The target was a PqqD family protein from an unclassified Rothia.

Target sequence: MLYSRHRASAFTLRSDVESTENFETDCLYIANLETSVISIIDGVGIAIWNLLEEPIEDIDLIAAVAQIFGETSEVVAEGTLTFLEHLQESGFVEIQ

Starting nanobody, numbered sequentially along the chain: EVQLVESGGGLVQAGGSLRLSCVASGIDVRKAYLAWYRQPPGNERDWVATIMFGSTNYADSVKGRFTVSRDNAKNTLYLQMNSLEPEDTATYYCWDYSRRIWGQGTLVTVSS

Computed backbone of the complex, before any changes:
């Protein structure tokens, strides 16, 4: 399935707000400006959000996450898809 | 406009070393999720290494011989290649995961 960021999503990194370079322990603030739902994500979730900058197929997203974190696609697939479903249910991503 | 420009390829003897550069523009290499790939003559592109802030991962075929690093001041990604083998002969590409763009590539030829 092809996933993309919801068009009403806004986001910022804590490191950008605080003008720091603490990228390893960073978090991402995301908001849907139509619903006012706000979430804070960190770790692998930041990478997933970055990979959604352009629309991407779930299988390609899983493969990218696996390479980035030094795991197999098999190891990361369930967690990645579960996180995408949570983002979709919260109004931050769409299935095209 | 986002661009990735590779350089530093050339002819090197087996057992030798070479450092490749990937100069980025339009993105910040400190925050970017970047990779090196290589394409041996007549073959598909193969993943070589990935760098995320705080972490690097390598293909088994290059572990212990290749090292990825960044120079934030120059907005540049490096690939240090040591103990080169003829099987390392390929065009080497820089890849941005988020924007899914390639550089133009730089050719490395390893002779025996």
């Amino acid at each position: 399935m092809l996933y993309s960021r919801h068009r009403a999503s806004a986001f910022t990194l804590r490191s950008d707000v605080e003008s720091t370079e603490n990228f390893e322990t960073d978090c991402l603030y995301i908001a849907n400006l139509e619903t006012s739902v706000i979430s804070i994500i960190d770790g692998v979730g930041i990478a997933i959000w970055n990979l959604l900058e352009e629309p991407i197929e779930d299988i390609d997203l899983i493969a990218a996450v696996a390479q980035i974190f030094g795991e197999t696609s098999e190891v990361v697939a369930e967690g990645t898809l579960t996180f995408l479903e949570h983002l979709q249910e919260s109004g931050f991503v769409e299935i095209q | 406009e986002v661009q990735l420009v590779e350089s530093g390829g050339g002819l090197v003897q087996a057992g030798g070393s070479l450092r490749l550069s990937c100069v980025a523009s339009g993105i910040d290499v400190r925050k970017a999720y970047l990779a090196w790939y290589r394409q041996p003559p007549g073959n598909e592109r193969d993943w070589v290494a990935t760098i995320m802030f705080g972490s690097t991962n390598y293909a088994d075929s290059v572990k212990g011989r290749f090292t990825v690093s960044r120079d934030n001041a120059k907005n540049t990604l490096y690939l240090q290649m040591n103990s080169l083998e003829p099987e390392d002969t390929a065009t080497y590409y820089c890849w941005d995961y988020s924007r899914r763009i390639w550089g133009q590539g730089t050719l490395v030829t390893v002779s025996s």

All structures and binding effects described here were computed rather than measured, and may be mistaken.

## Design 1: G54N

The change G54N, in CDR2, was computed to be favorable. Gly54 had made no steady contact, whereas the asparagine formed a hydrogen bond to target Glu24. An amide is a natural donor for a carboxylate, which probably explained the gain. This design became the baseline.

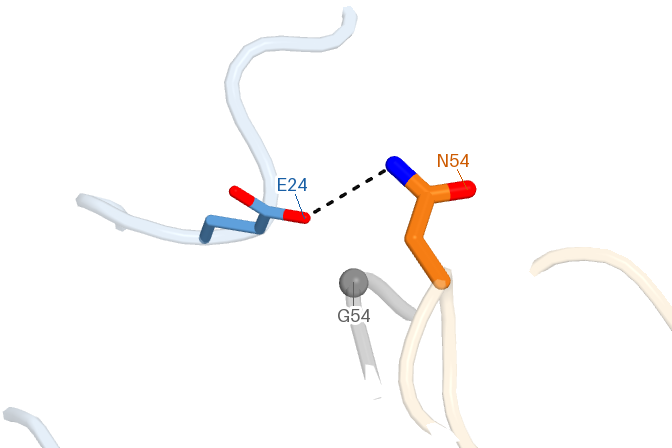
G54N beside target Glu24, with the old side chain in gray, the new one in orange and the target in blue. Dashes in these pictures mark polar contacts in a single prediction; the text goes by what most predictions agree on, which may be fewer bonds.

## Design 2: A32S

With A32S, in CDR1, predicted binding was essentially unchanged. Neither alanine nor serine engaged the target steadily, and the loss of packing between binder Asn57 and target Gly70 had no evident cost. Ala32 was retained.

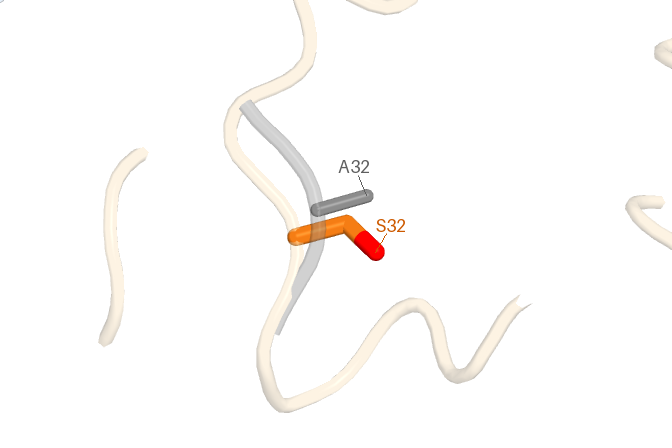
A32S, with no target residue near enough to be drawn.

## Design 3: M52F

M52F, in CDR2, was predicted to be very harmful. Met52 had rested against target Ile68 and Phe69, but the variant could not be placed reliably on the target. The rigid ring may not have fitted among the neighboring side chains of this baseline, and the change was dropped.

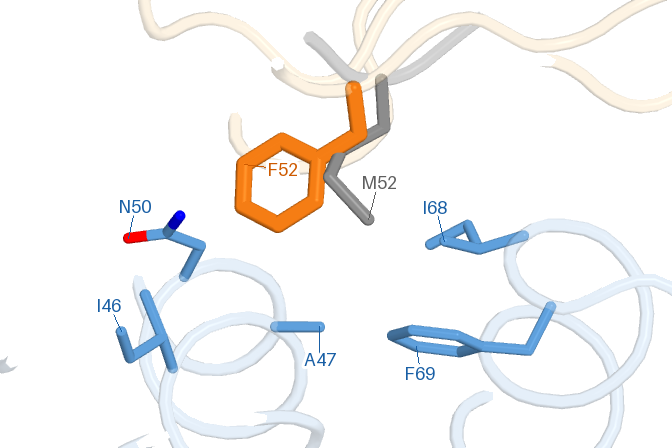
M52F among target Ile46, Ala47, Asn50, Ile68 and Phe69.

## Design 4: N54S

The CDR2 change N54S was computed to be neutral. Serine preserved the hydrogen bond to target Glu24, suggesting that either small polar donor could serve. Asn54 stayed in the baseline.

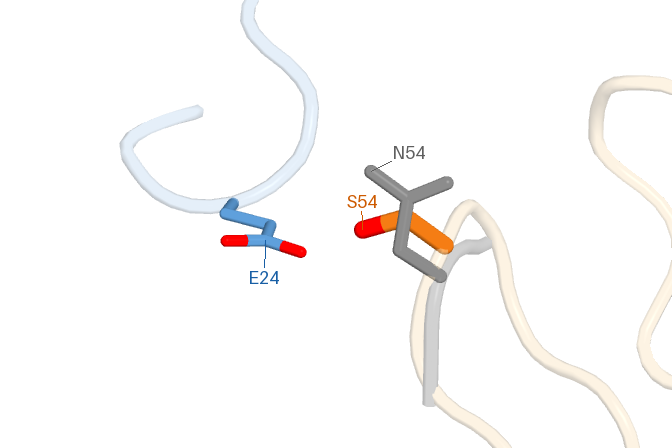
N54S beside target Glu24.

## Design 5: Y33P

Predicted binding was stronger with Y33P, in CDR1, and the change was carried forward. Tyrosine had packed against target Ala47, Asn50 and Ile68, and proline gave up only Ala47. Nearby, binder Arg30 reached target Phe23, binder Lys31 reached target Leu13, and binder Met52 exchanged target Phe69 for Ile46. The compact, nonpolar ring may have stiffened the loop while leaving its neighbors room to settle.

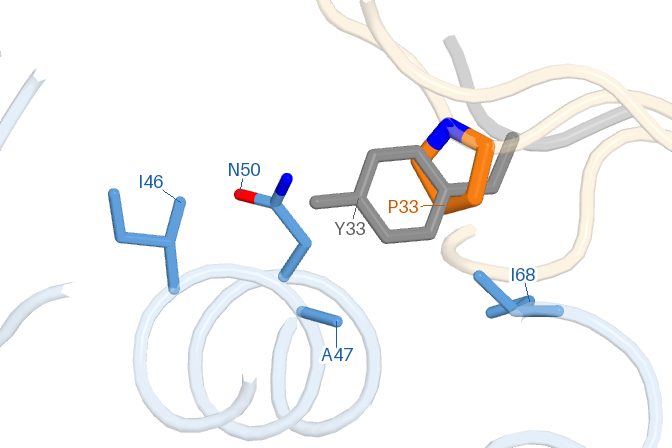
Y33P with target Ile46, Ala47, Asn50 and Ile68.

## Design 6: N57L/Y97W

The pair N57L/Y97W, spanning CDR2 and CDR3, was computed to be highly unfavorable. Asn57 had hydrogen-bonded to the backbone of target Ile68 and touched Gly70, while Tyr97 had lain against target Ala64, Gln67 and Ile68 and hydrogen-bonded to Gln67. The variant gave no dependable binding geometry and was discarded. Both changes removed a bonding group, but their separate effects could not be resolved here.

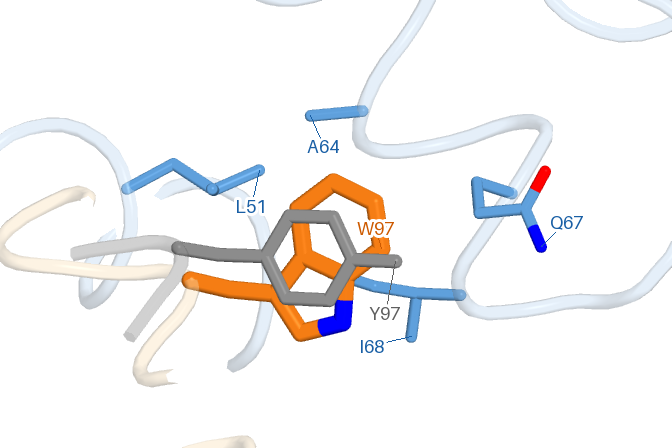
Y97W with target Leu51, Ala64, Gln67 and Ile68.

## Design 7: T50S

T50S, in CDR2, was predicted to be helpful and entered the baseline. Threonine had packed against target Ile68, whereas serine only grazed Gln67 and Ile68. Lighter contact did not itself explain the gain, though removing a methyl group may have eased crowding against this target helix.

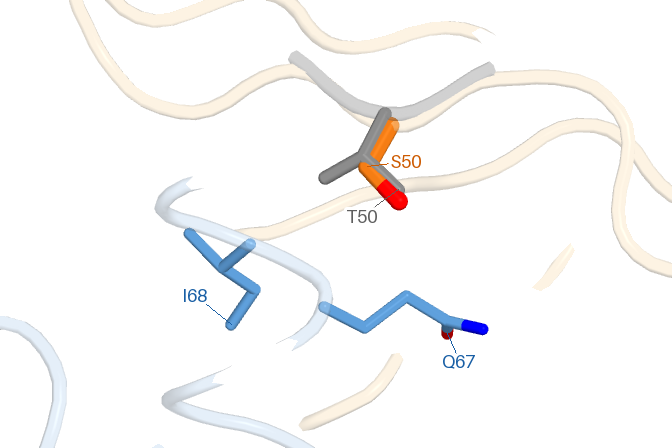
T50S beside target Gln67 and Ile68.

## Design 8: S98H

Predicted binding became much weaker with S98H, in CDR3. Serine had hydrogen-bonded to the backbone of target Asn50. Histidine instead packed against target Asn50 and Glu53 and bonded to the latter. Binder Asn57 gained contact with target Phe69, and binder Arg100 bonded to the target backbone at Leu51 and Glu54, but binder Tyr97 lost its packing against target Gln67. The new contacts apparently did not compensate for those displaced, and Ser98 was kept.

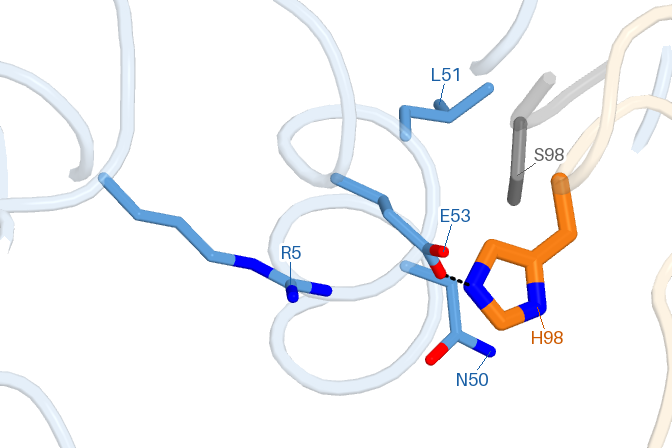
S98H among target Arg5, Asn50, Leu51 and Glu53.

## Design 9: S55D

In CDR2, S55D was predicted to be harmless but offered no advantage. Serine had brushed target Ile68 and Phe69. Aspartate lay against Phe69, and binder Ser50 gained a hydrogen bond to the backbone of target Gln67. The cost of a charge beside a nonpolar ring may have offset these additions, and the baseline stood.

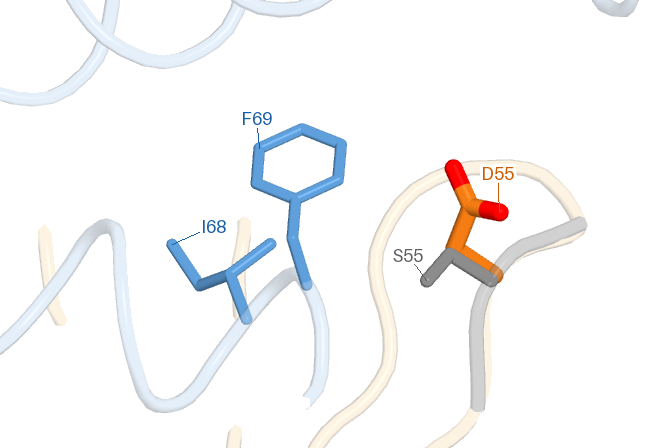
S55D beside target Ile68 and Phe69.

## Design 10: Y97W

On its own, the CDR3 change Y97W was computed to be strongly unfavorable. Tryptophan still covered target Ala64, Gln67 and Ile68, but lacked tyrosine's contact with Leu51 and hydrogen bond to Gln67. The binder's framework Tyr37 also lost its bond to Gln67, and its Phe53 moved from target Phe23 to Leu13. Although binder Ser50 gained contacts with target Ile68 and the Gln67 backbone, the bulkier ring seemed to deprive the glutamine side chain of its partners. Tyr97 was retained.

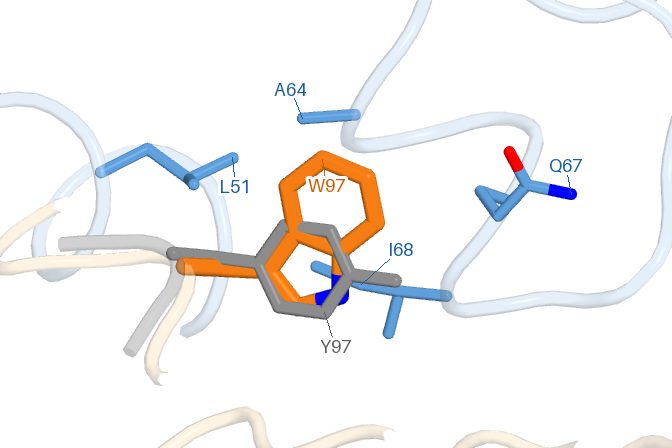
Y97W against target Leu51, Ala64, Gln67 and Ile68.

## Design 11: S50D

S50D made predicted binding far weaker and was not adopted. The CDR2 serine had only skimmed target Gln67 and Ile68, yet with aspartate no credible complex emerged. A carboxylate was probably costly to bury there without a positive partner.

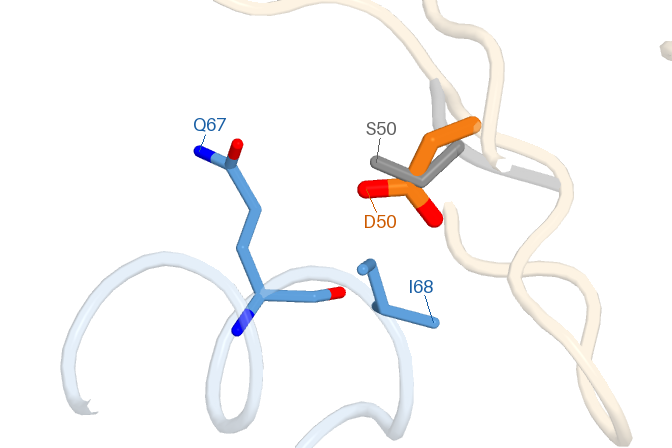
S50D overlaid on the earlier design's pose, with target Gln67 and Ile68.

## Design 12: K31Y/M52F

Together, K31Y/M52F were computed to be favorable and formed the new baseline. In CDR1, Tyr31 kept lysine's contact with target Leu13 and its main-chain hydrogen bond to target Asn50, and added packing against Phe11 and Asn50. The salt bridge to target Asp16 passed from Lys31 to binder Arg30. In CDR2, Phe52 held methionine's contacts with target Ile46, Ala47 and Ile68 and extended to Phe69. Binder Ser98 and Arg99 gained packing against target Asn50 and Glu53, respectively, while binder Phe53 left target Phe23.

The rings plausibly covered the hydrophobic surface more fully, although neither could be credited alone. The contrast with design 3 suggested that Phe52 depended on its surroundings, perhaps on space freed by Pro33 or Ser50.

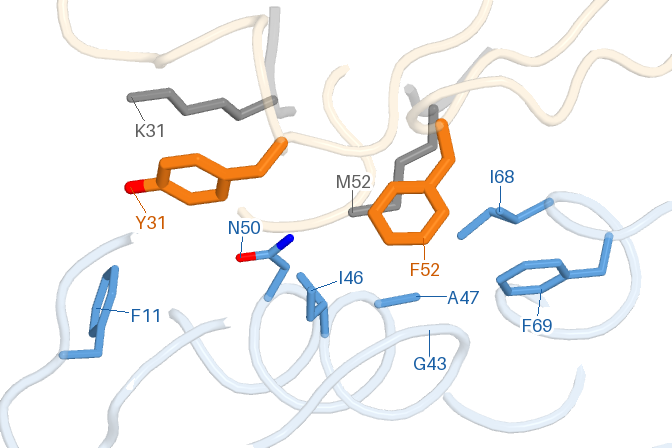
K31Y/M52F with target Phe11, Ile46, Ala47, Asn50, Ile68 and Phe69.

## Design 13: P33Y/F52M

The double reversion P33Y/F52M was predicted to be severely harmful and was set aside. Pro33 had met target Asn50 and Ile68, and Phe52 the adjoining hydrophobic patch, but the variant found no convincing placement. Since Tyr33 and Met52 had coexisted at the start, they may have been incompatible with a later change, such as Tyr31.

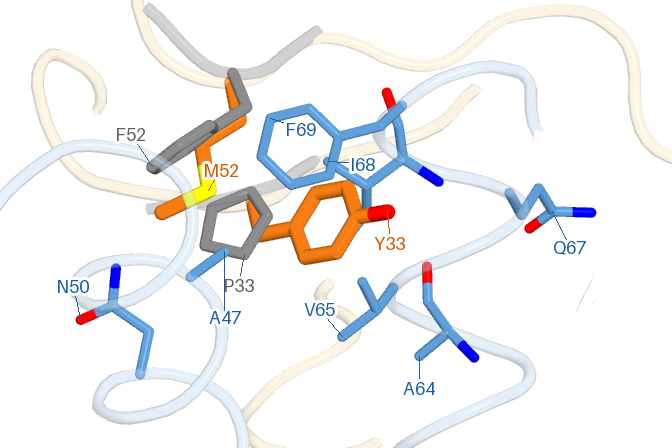
P33Y/F52M overlaid on the earlier design's pose, near target Ala47, Asn50, Ile68 and Phe69.

## Design 14: Y97W

When Y97W was applied to the updated baseline, predicted binding was weaker. This time tryptophan preserved all of tyrosine's packing, including target Leu51, yet the hydrogen bonds from binder positions 97 and 37 to target Gln67 again disappeared. Those bonds were thus the likelier reason to prefer tyrosine, which remained.

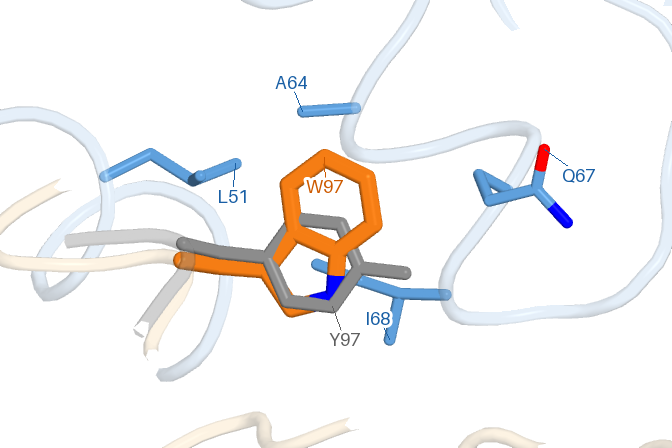
Y97W amid target Leu51, Ala64, Gln67 and Ile68.

## Design 15: S50Y

S50Y was computed to be very unfavorable, so Ser50 was kept. Serine's light contact with target Gln67 and Ile68 gave way to a complex that could not be modelled with confidence. As with threonine and aspartate, the result suggested little room at this CDR2 position.

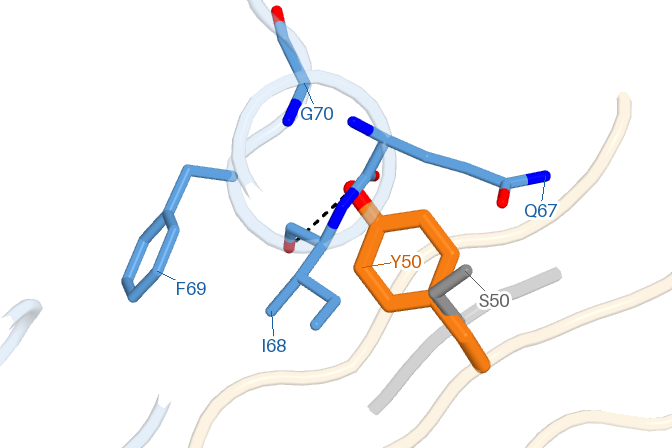
S50Y with target Gln67, Ile68, Phe69 and Gly70.

## Design 16: Y31F

Y31F, in CDR1, left predicted binding about the same. Phenylalanine maintained the contacts with target Phe11, Leu13 and Asn50, including the main-chain hydrogen bond, and added Ile46, while binder Ser98 lost its packing against target Asn50. The ring therefore seemed to matter more than the hydroxyl. Tyr31 stayed.

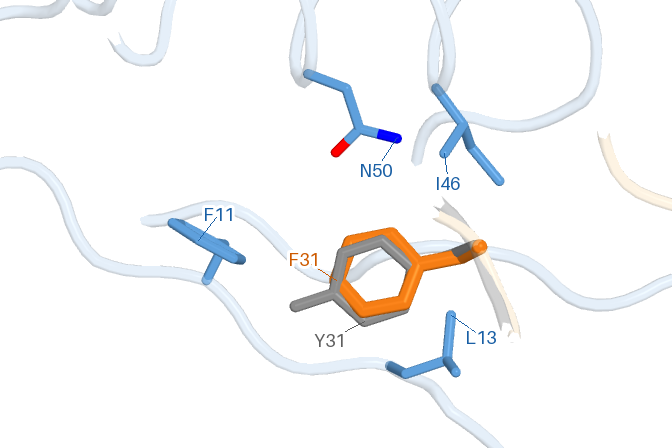
Y31F among target Phe11, Leu13, Ile46 and Asn50.

## Design 17: Y97M

The CDR3 change Y97M was predicted to be harmful and was not kept. Methionine reached target Ala64, Gln67 and Ile68 but lost Leu51 and the hydrogen bond to Gln67. Binder Ser55 gained a bond to the backbone of target Ile68, while binder Ser98 no longer packed against target Asn50. Hydrophobic contact alone appeared insufficient to replace tyrosine.

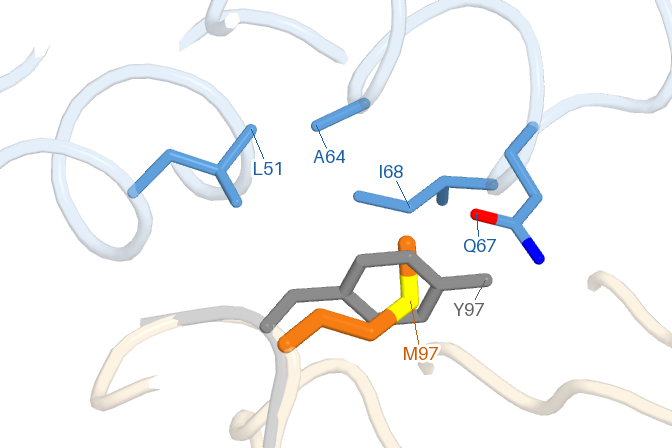
Y97M with target Leu51, Ala64, Gln67 and Ile68.

## Design 18: R30K

R30K, in CDR1, was predicted to be harmless, and the baseline was unchanged. Lysine kept the salt bridge to target Asp16 and traded packing against Leu13 for a hydrogen bond to Ser15. Target Asn50 gained a bond from binder Tyr31 but lost packing from binder Ser98. Positive charge seemed to be the useful shared feature.

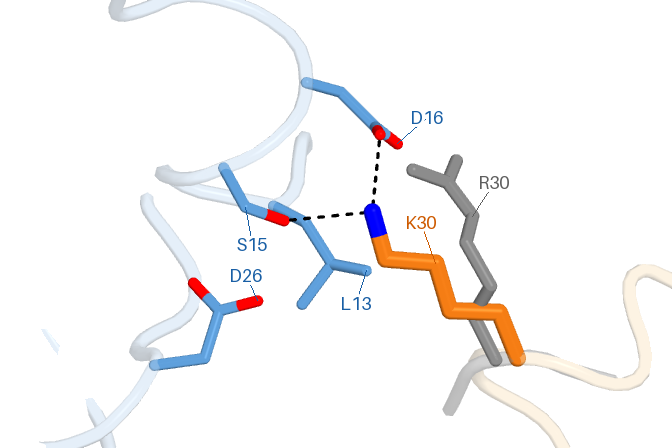
R30K near target Leu13, Ser15, Asp16 and Asp26.

## The resulting nanobody

Design 12 was the best overall. It carried K31Y/Y33P/T50S/M52F/G54N, and its predicted binding was far stronger than that of the starting nanobody, with a confidently modelled interface.

Final sequence: EVQLVESGGGLVQAGGSLRLSCVASGIDVRYAPLAWYRQPPGNERDWVASIFFNSTNYADSVKGRFTVSRDNAKNTLYLQMNSLEPEDTATYYCWDYSRRIWGQGTLVTVSS

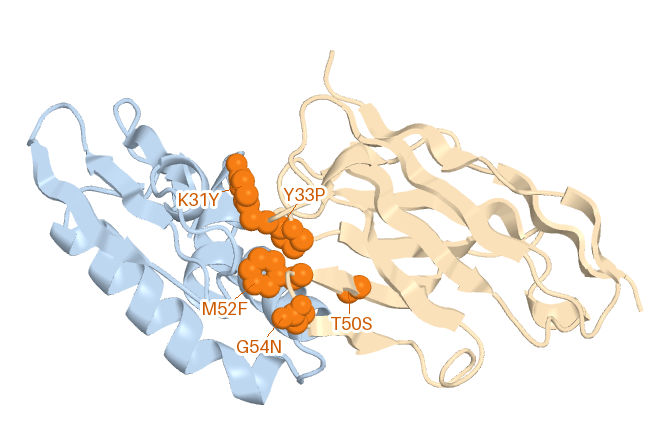
The final complex, with the target in pale blue, the binder in pale orange and the changed side chains as orange spheres.

The predictions favored a binder that covered the target's hydrophobic surface with an aromatic ring at position 31, against Phe11 and Leu13, and with Phe52, against Ile46, Ala47, Ile68 and Phe69, provided these came with compact neighbors such as Pro33 and Ser50. They also favored binder Tyr97, which combined packing with a hydrogen bond to target Gln67, supported by framework Tyr37 and Trp47. Around this core, binder Asn57, Ser98 and Arg100 bonded to the target backbone, and positive side chains at positions 30 and 99 paired with target Asp16 and Glu53. A small polar residue was preferred to glycine at position 54, although its bond to target Glu24 was not among the final contacts. The predictions argued against bulk or negative charge at binder position 50, histidine at 98, and replacements for Tyr97 that left Gln67 without its hydrogen bond.